User: The target is a Nudix hydrolase domain-containing protein from the Microgenomates group.

Target sequence: MNIVLMSGACVVKDNKTLLLQQAKTARHPGKWGPPGGRVKDGESMIDAALREVKEETNLDIKIRGLVQAGIKLHSNGKVSVITLFYSVPLKQNDLKIDKTELSDCKWVDKKQIDQDQFKLRDPLLKKILIKALTQKPAPIDSFEIYP

Starting minibinder: GLEKMLQRFEKLFKKLEQLVKEYLKNPNPELYAQIVVAIAMVVNQMQRFRRELKKSKKSGEDKKAVERFEKIIKQYEKALEEIIEIMKKALKKQ

Modelled complex:
Amino acid sequence: MNIVLMSGACVVKDNKTLLLQQAKTARHPGKWGPPGGRVKDGESMIDAALREVKEETNLDIKIRGLVQAGIKLHSNGKVSVITLFYSVPLKQNDLKIDKTELSDCKWVDKKQIDQDQFKLRDPLLKKILIKALTQKPAPIDSFEIYP
Amino acid sequence: GLEKMLQRFEKLFKKLEQLVKEYLKNPNPELYAQIVVAIAMVVNQMQRFRRELKKSKKSGEDKKAVERFEKIIKQYEKALEEIIEIMKKALKKQ
């Protein structure tokens, strides 16, 4: 079984969340989603989310909870194990996207998501993004790193 | 060394099994999320263990121990696949 670990974060500010548009050369060209990517060997799911947000957006963030955890089955027999954290930006850095993989970024509100103003890379993200903007995230203290 | 990595991995896997058993008794979203996180941790540790095992195999050091570890990790791979199938079925119940 081929298992891939993926981790990312909804970055939330002023009742909006940050969406990134994939470049034409990316896996889902023109599609929108929160920052995230593959977890590196030896890296925690939390550290991967912090790193991916920093690499893709230049933002430093504080993780405040879990929005969603899930298992995604691919048609080729691959399995993705995915965490998406709730986070807020720290005030020290300006937003600057990595133009090599990304073409655009936007802070979006619930109304824009409800109205499908953005083509999401995964249709399941609509409900997840609404959850991030409307519900208190699950505490991460219960997800202690095992020894 | 490899023994310490195996011991840490086995503790983590036992915790995953405990979470799955509890989930099967009392399914709920919080336990499901904890199980997915635990699976991610098990996979991460398993990948690291396989890499260190390859290093030991290439060095030719203690071939009997390497063969023992290879059998153990293969058994855990099968057990993990069974847990993932259980969690896949839980996803279909929506």

All structures and changes in binding here are computed, not measured.

The first design carries p.Arg8Leu and p.Val43Ile. Binder Arg8, in helix 1, has no steady contact, while Val43, in helix 2, rests on target Ile3 and Leu5. Which way does predicted affinity move?

Model: Downward, so the starting binder remains the reference. Leu8 only grazes target Tyr146, and Ile43 keeps valine's partners. The extra methyl group may fit poorly, but neither substitution is tested alone.

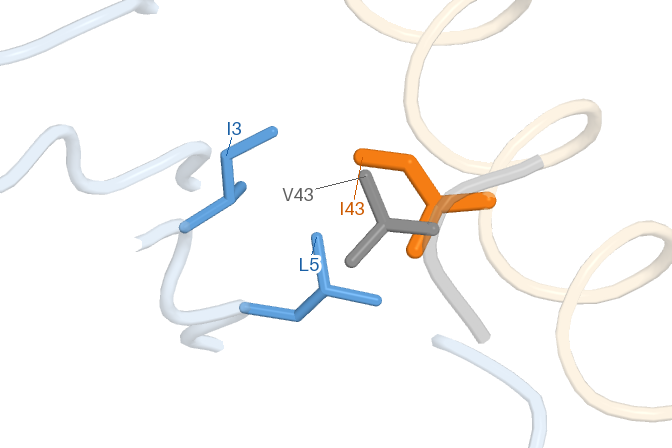
p.Val43Ile, with the old side chain gray, the new one orange, and target Ile3 and Leu5 blue. In every panel, a dashed line is a polar contact in that particular model; the text counts only contacts that most of the models share.

User: Say we introduce p.Leu12Ile and p.Ala33Asp. Leu12, in helix 1, has no lasting contact, and Ala33, in helix 2, touches target Phe143. Gain, loss or no real change?

Model: No real change is predicted, and neither is kept. Ile12 reaches target Tyr146, and Asp33 hydrogen-bonds to target Gln68. The binder shifts, its Arg48 bonding to the target's Pro147 backbone and its Gln34 leaving Phe143, so gains may offset losses.

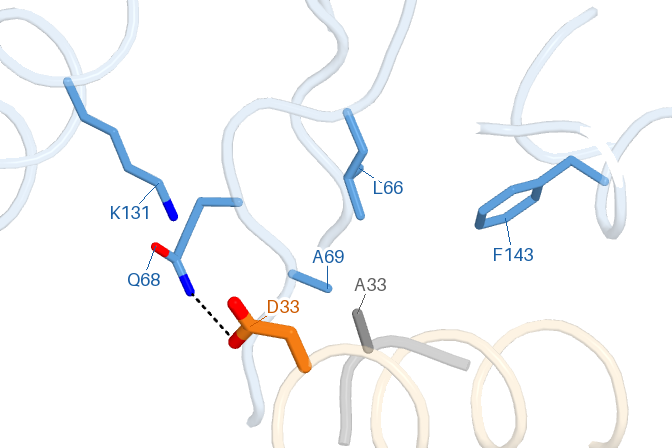
p.Ala33Asp near target Gln68 and Phe143.

User: Lys15, in helix 1, lacks a steady partner, and Val43 meets target Ile3 and Leu5. Claim: p.Lys15Phe with p.Val43Ile beats the reference. Agree or disagree?

Model: Disagree; predicted binding is far worse. The binder cannot be placed reliably, so there are no contacts to explain why.

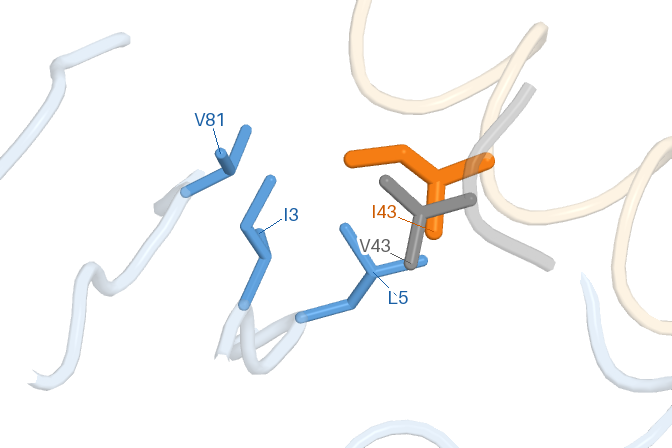
p.Val43Ile near target Ile3, Leu5 and Val81.

User: What's the verdict on p.Leu19Trp, p.Tyr32Phe, p.Ala33Ile and p.Gln47Phe? Leu19, in helix 1, has no stable contact. In helix 2, Tyr32 skims target Ala69, Gly70 and Ile71, Ala33 meets target Phe143, and Gln47 grazes target Ile3 and Asp41.

Model: Unfavorable: much weaker predicted binding, with no dependable pose. Added bulk could be responsible, but no single substitution can be blamed.

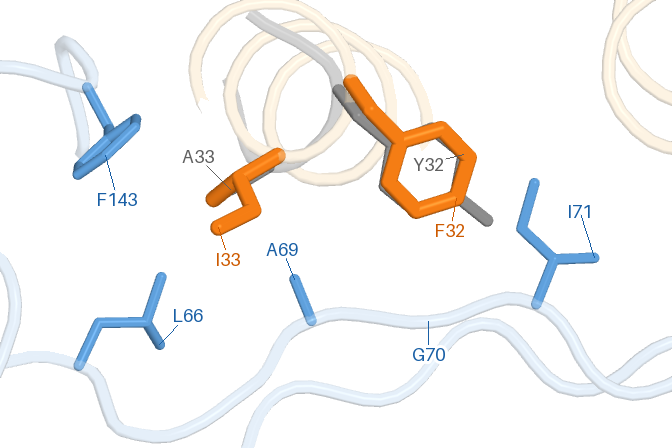
p.Ala33Ile and p.Tyr32Phe near target Ala69, Gly70, Ile71 and Phe143.

User: In helix 2, Val36 lies against target Ala69, Gly70 and Ile71, and Gln47 brushes target Ile3 and Asp41. Where does affinity go with p.Val36Ala and p.Gln47Gly?

Model: Upward in the prediction, making this the reference. Ala36 keeps the same partners, and Gly47 grazes target Asp41. The binder shifts: its Tyr32, Met41 and Arg48 engage target Ile71, Ser142 and the Pro147 backbone respectively, while its Ala33 and Gln34 leave target Phe143. Smaller residues may let the helix settle more comfortably against the target's strands.

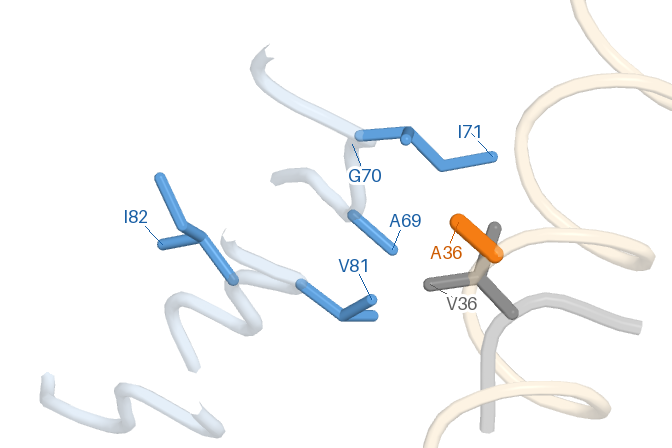
p.Val36Ala near target Ala69, Gly70 and Ile71.

User: Suppose we make p.Asn44Trp and p.Arg48Met in helix 2. Asn44 and Arg48 hydrogen-bond to the target backbone at Glu43 and Pro147 respectively. Gain, loss or neither?

Model: A predicted loss. Trp44 keeps the bond and leans on target Glu43 and Pro147, but Met48 only brushes target Gly42, and binder Met41 leaves target Ser142. The large indole may be awkward beside this loop, though its effect is not isolated.

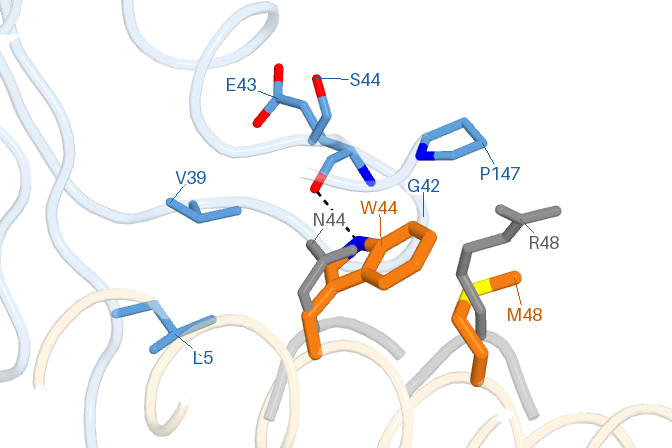
p.Asn44Trp and p.Arg48Met near target Gly42, Glu43 and Pro147.

User: Arg48 bonds to the target's Pro147 backbone, and Ile84, in helix 3, sits on target Met1 and Ile3. Claim: p.Arg48Val with p.Ile84Trp binds better. Do you agree?

Model: No; it is predicted to bind far worse. Val48 touches target Gly42, and Trp84 meets target Met1, Ile71 and Val79, while binder Arg51 loses its salt bridge to target Asp41. Tryptophan may be too bulky here, disturbing contacts farther away.

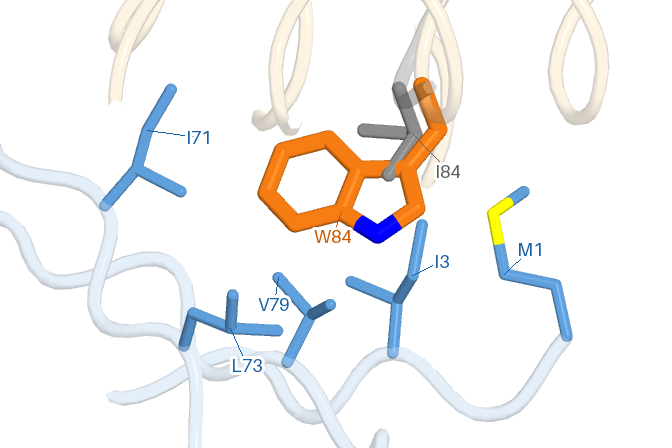
p.Ile84Trp near target Met1, Ile3, Ile71 and Val79.

User: What's the verdict on p.Val37His with p.Lys88Glu? Val37, in helix 2, contacts target Phe143, and Lys88, in helix 3, contacts target Leu73.

Model: Indifferent: no real predicted change, so the reference stands. His37 adds target Leu66 and Thr83, and Glu88 stays on Leu73. Binder Tyr32, Met41 and Arg48 lose contacts, perhaps cancelling any benefit.

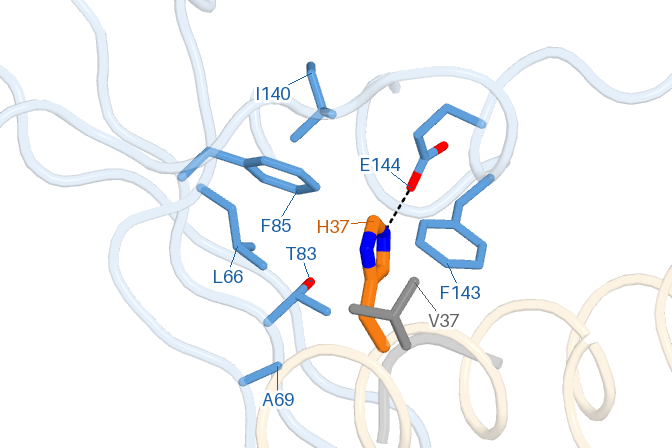
p.Val37His near target Leu66, Thr83 and Phe143.

User: Arg48 bonds to the target's Pro147 backbone, and Leu80, in helix 3, touches target Ile3. Which way does affinity move with p.Arg48Glu and p.Leu80Phe?

Model: Nowhere much; predicted affinity stays put, and neither is retained. Glu48 has no steady partner, while Phe80 covers target Met1 and Ile3. Either arginine's bond matters little or new packing compensates.

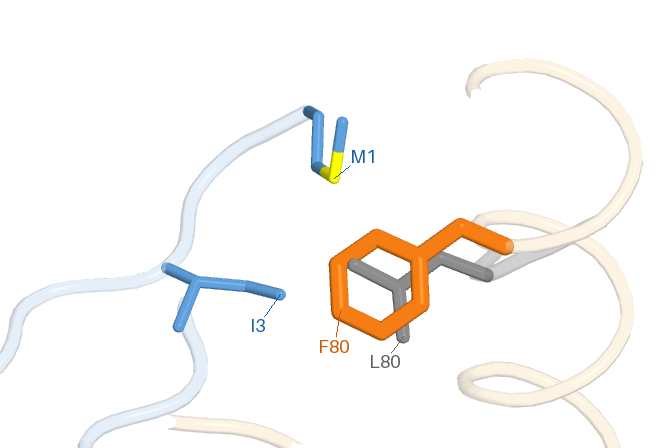
p.Leu80Phe near target Met1 and Ile3.

User: Say we engineer p.Ile39Val and p.Val43Ala into helix 2. Ile39 just reaches target Ile71 and Val81, and Val43 rests on target Ile3 and Leu5. Gain, loss or no change?

Model: A large predicted loss. Val39 sits against target Val81, but Ala43 keeps only Leu5, and binder Tyr32 and Ala36 leave target Ile71. Trimming both side chains probably leaves this hydrophobic patch underfilled.

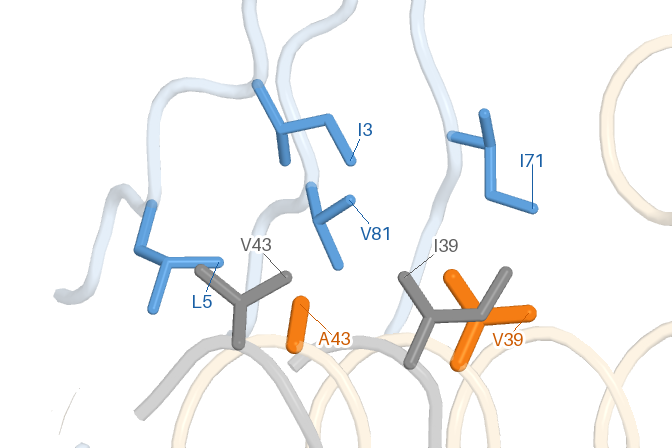
p.Val43Ala and p.Ile39Val near target Ile3, Leu5, Ile71 and Val81.

User: Claim: p.Ile84Tyr alone, replacing a side chain on target Met1 and Ile3, improves on the reference. Agree or disagree?

Model: Disagree; computed binding is far worse, with no trustworthy pose to inspect. Together with the tryptophan design, this suggests that binder position 84 has little room for a large aromatic ring.

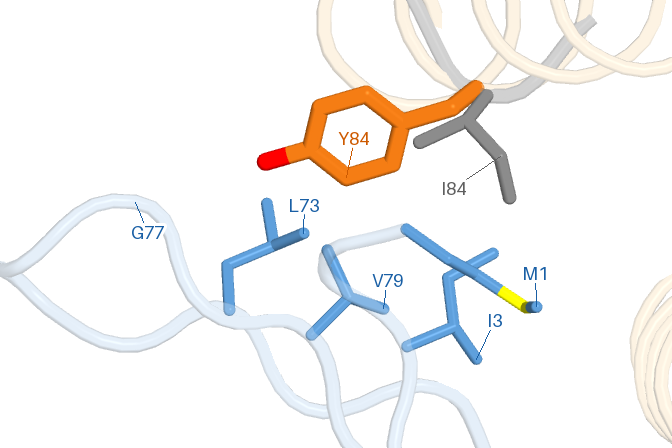
p.Ile84Tyr near target Met1, Ile3 and Val79.

User: What's the verdict on p.Lys88Leu, where the lysine lies against target Leu73?

Model: Favorable: stronger predicted binding, and a new reference. Leu88 spans target Ile71 and Leu73. Binder Ile39 gains packing against target Ile71 and Val81, and Ile84 against target Val79, although binder Tyr32, Ala36 and Met41 each lose a contact. These nonpolar strand residues plausibly suit leucine better than charged lysine or glutamate.

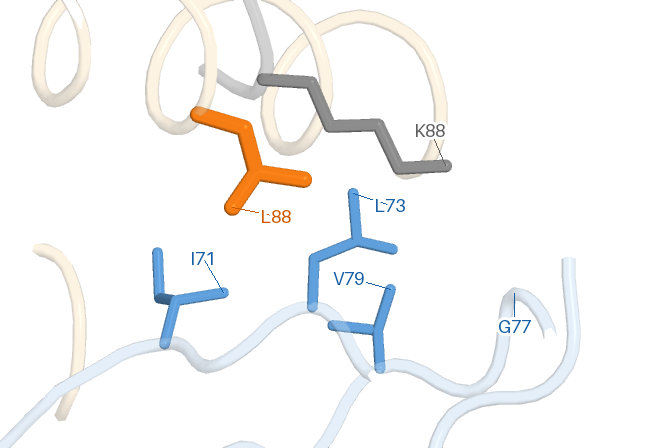
p.Lys88Leu near target Ile71 and Leu73.

User: Now binder Ala33 grazes target Ala69, and Arg48 grazes target Gly42. Ile39 contacts target Ile71 and Val81, and Ile84 contacts target Met1, Ile3 and Val79. Where does affinity go with p.Ala33Ile, p.Ile39Ala, p.Arg48Phe and p.Ile84Val?

Model: Upward, as modelled, and all four enter the reference. Ile33 meets target Gln68, and Phe48 lies along target Gly42, Glu43 and Ser44. Ala39 only skims its former partners, Val84 keeps target Ile3, and binder Asn44 gains target Leu5 and Met45. A flat ring may suit the loop while smaller residues ease the fit over the strands, but the credit cannot be divided.

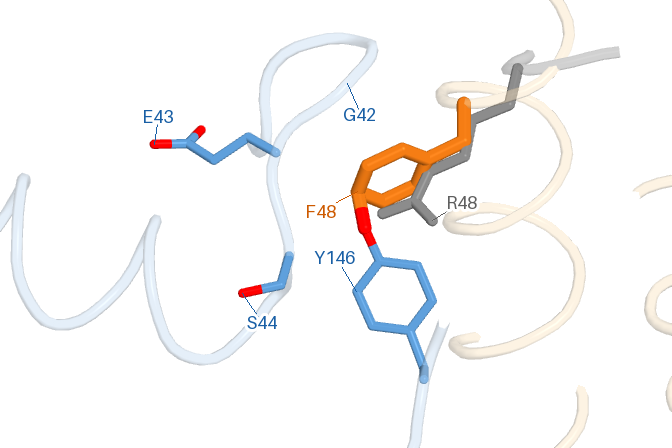
p.Arg48Phe near target Gly42, Glu43 and Ser44.

User: Suppose we add p.Met41His, p.Val43Trp, p.Phe48His and p.Glu81Phe. Met41 touches target Ser142, Val43 target Leu5, and Phe48 target Gly42 through Ser44. Glu81, in helix 3, meets target Met1 and Ile3. Gain, loss or neither?

Model: A large loss is predicted. His41, Trp43 and Phe81 contact target Phe143, Leu5 and Ile3 respectively, while His48 merely brushes target Gly42 and Pro147. Binder Gly47 loses its backbone hydrogen bond to target Gly42, and Arg50 its salt bridge to target Asp41, suggesting a loosened hold on that loop.

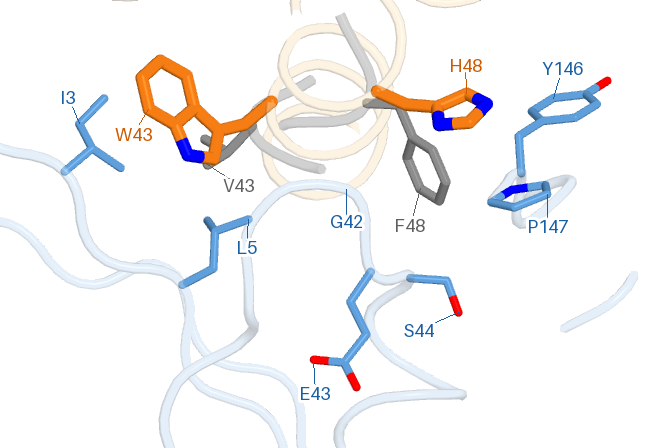
p.Phe48His and p.Val43Trp near target Leu5, Gly42, Glu43 and Ser44.

User: Ala40, in helix 2, touches target Met45. Claim: p.Ala40Phe makes a better binder. Do you agree?

Model: No; it is expected to bind worse. Phe40 reaches target Leu5, Val39, Met45, Val81 and Thr83, but binder Met41 and Asn44 lose contacts, and Gly47 loses its backbone bond. The ring may prop the helix away from the loop despite making more contacts itself.

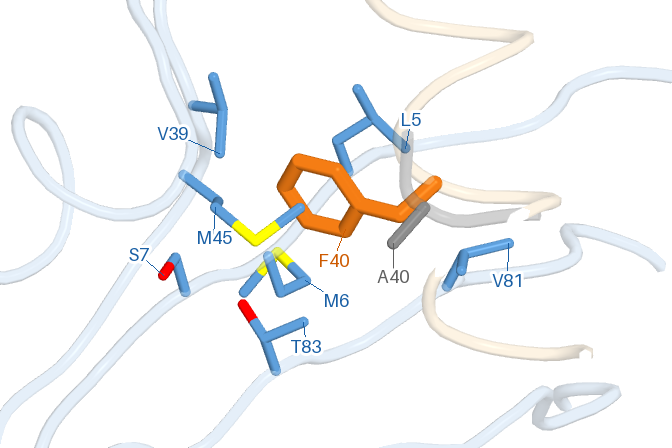
p.Ala40Phe near target Leu5, Val39, Met45, Val81 and Thr83.

User: What's the verdict on p.Arg51Ala? This helix 2 arginine rests on target Gly42 and hydrogen-bonds to its backbone.

Model: Indifferent: predicted binding is about equal, and Arg51 stays. Ala51 scarcely reaches target Asp41 and Gly42, and binder Met41 trades target Ser142 for Glu144. The arginine's bond appears dispensable.

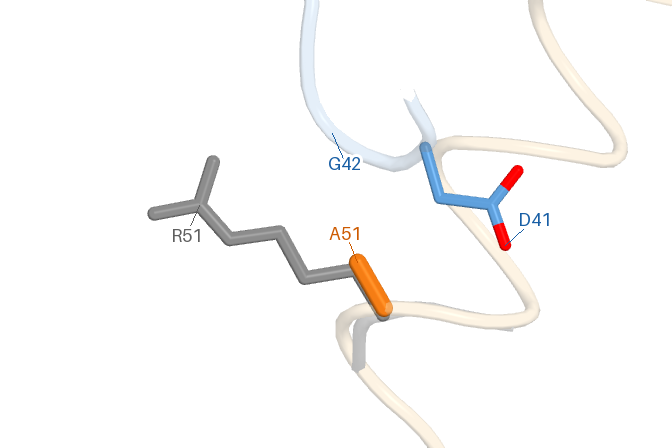
p.Arg51Ala near target Asp41 and Gly42.

User: Ala36 sits on target Ala69 and Gly70, Gly47 bonds to target Gly42, and Arg50, in helix 2, pairs with target Asp41. Glu77, in helix 3, touches target Met1. Which way does affinity move with p.Ala36Asn, p.Gly47Ala, p.Arg50Leu and p.Glu77Lys?

Model: Sharply downward in the prediction, with no reliable placement to show why. Leucine cannot form the salt bridge, and larger residues at 36 and 47 might crowd the target backbone.

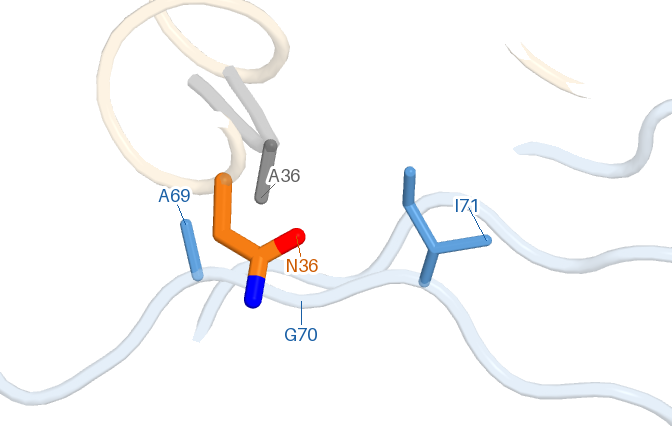
p.Ala36Asn near target Ala69, Gly70 and Ile71.

User: Say we make p.Ile33Met, p.Val43Trp, p.Phe48Val and p.Glu81Met. Ile33 contacts target Gln68, Val43 target Leu5, Phe48 target Gly42 through Ser44, and Glu81 target Met1 and Ile3. Gain, loss or no change?

Model: A large predicted loss. Met33 adds target Leu66 and Ala69, Trp43 adds target Ile3, and Met81 keeps glutamate's partners. Val48 only grazes target Ile145, and binder Gly47 loses its backbone bond. Both designs that introduce Trp43 also remove Phe48, so either change could weaken the hold on the loop.

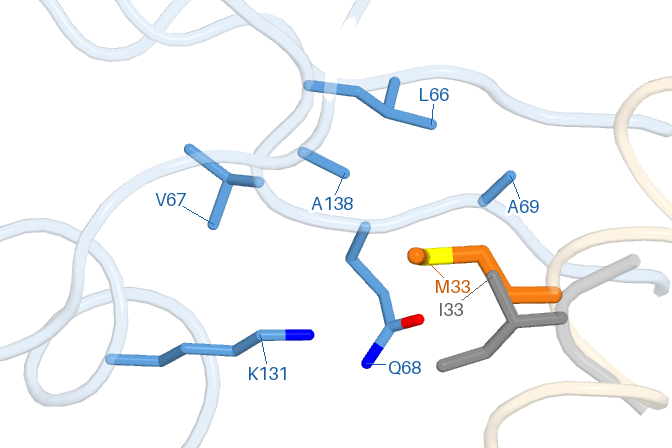
p.Ile33Met near target Leu66, Gln68 and Ala69.

User: Which design is best overall?

Model: The one carrying p.Ala33Ile, p.Val36Ala, p.Ile39Ala, p.Gln47Gly, p.Arg48Phe, p.Ile84Val and p.Lys88Leu. It is predicted to bind far better than the start, with a confidently modelled interface.

Its sequence: GLEKMLQRFEKLFKKLEQLVKEYLKNPNPELYIQIAVAAAMVVNQMGFFRRELKKSKKSGEDKKAVERFEKIIKQYEKALEEIVEIMLKALKKQ

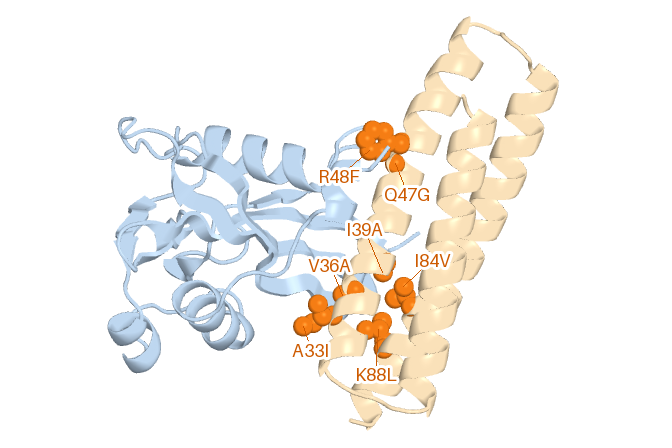
The final complex, with the target pale blue, the binder pale orange and side chains that differ from the start as orange spheres.

User: What does this target want from a binder?

Model: The predictions favor compact nonpolar side chains over the target's strands: binder Ala36 on target Ala69 and Gly70, Val43 on target Leu5, Val84 on target Ile3, and Leu88 on target Ile71 and Leu73. Only Leu88 has its benefit isolated. Binder Val37 on target Phe143 and Ala40 on target Met45 extend that surface.

Along the target's Asp41 to Ser44 loop, they favor a binder with Asn44 and Gly47 hydrogen-bonding to the backbone, Phe48 lying alongside and Arg50 pairing with Asp41.

They argue against large aromatics at binder positions 40 and 84 and, less directly, against resizing Val43. Extra contacts seem a poor trade when they loosen the hold on the loop.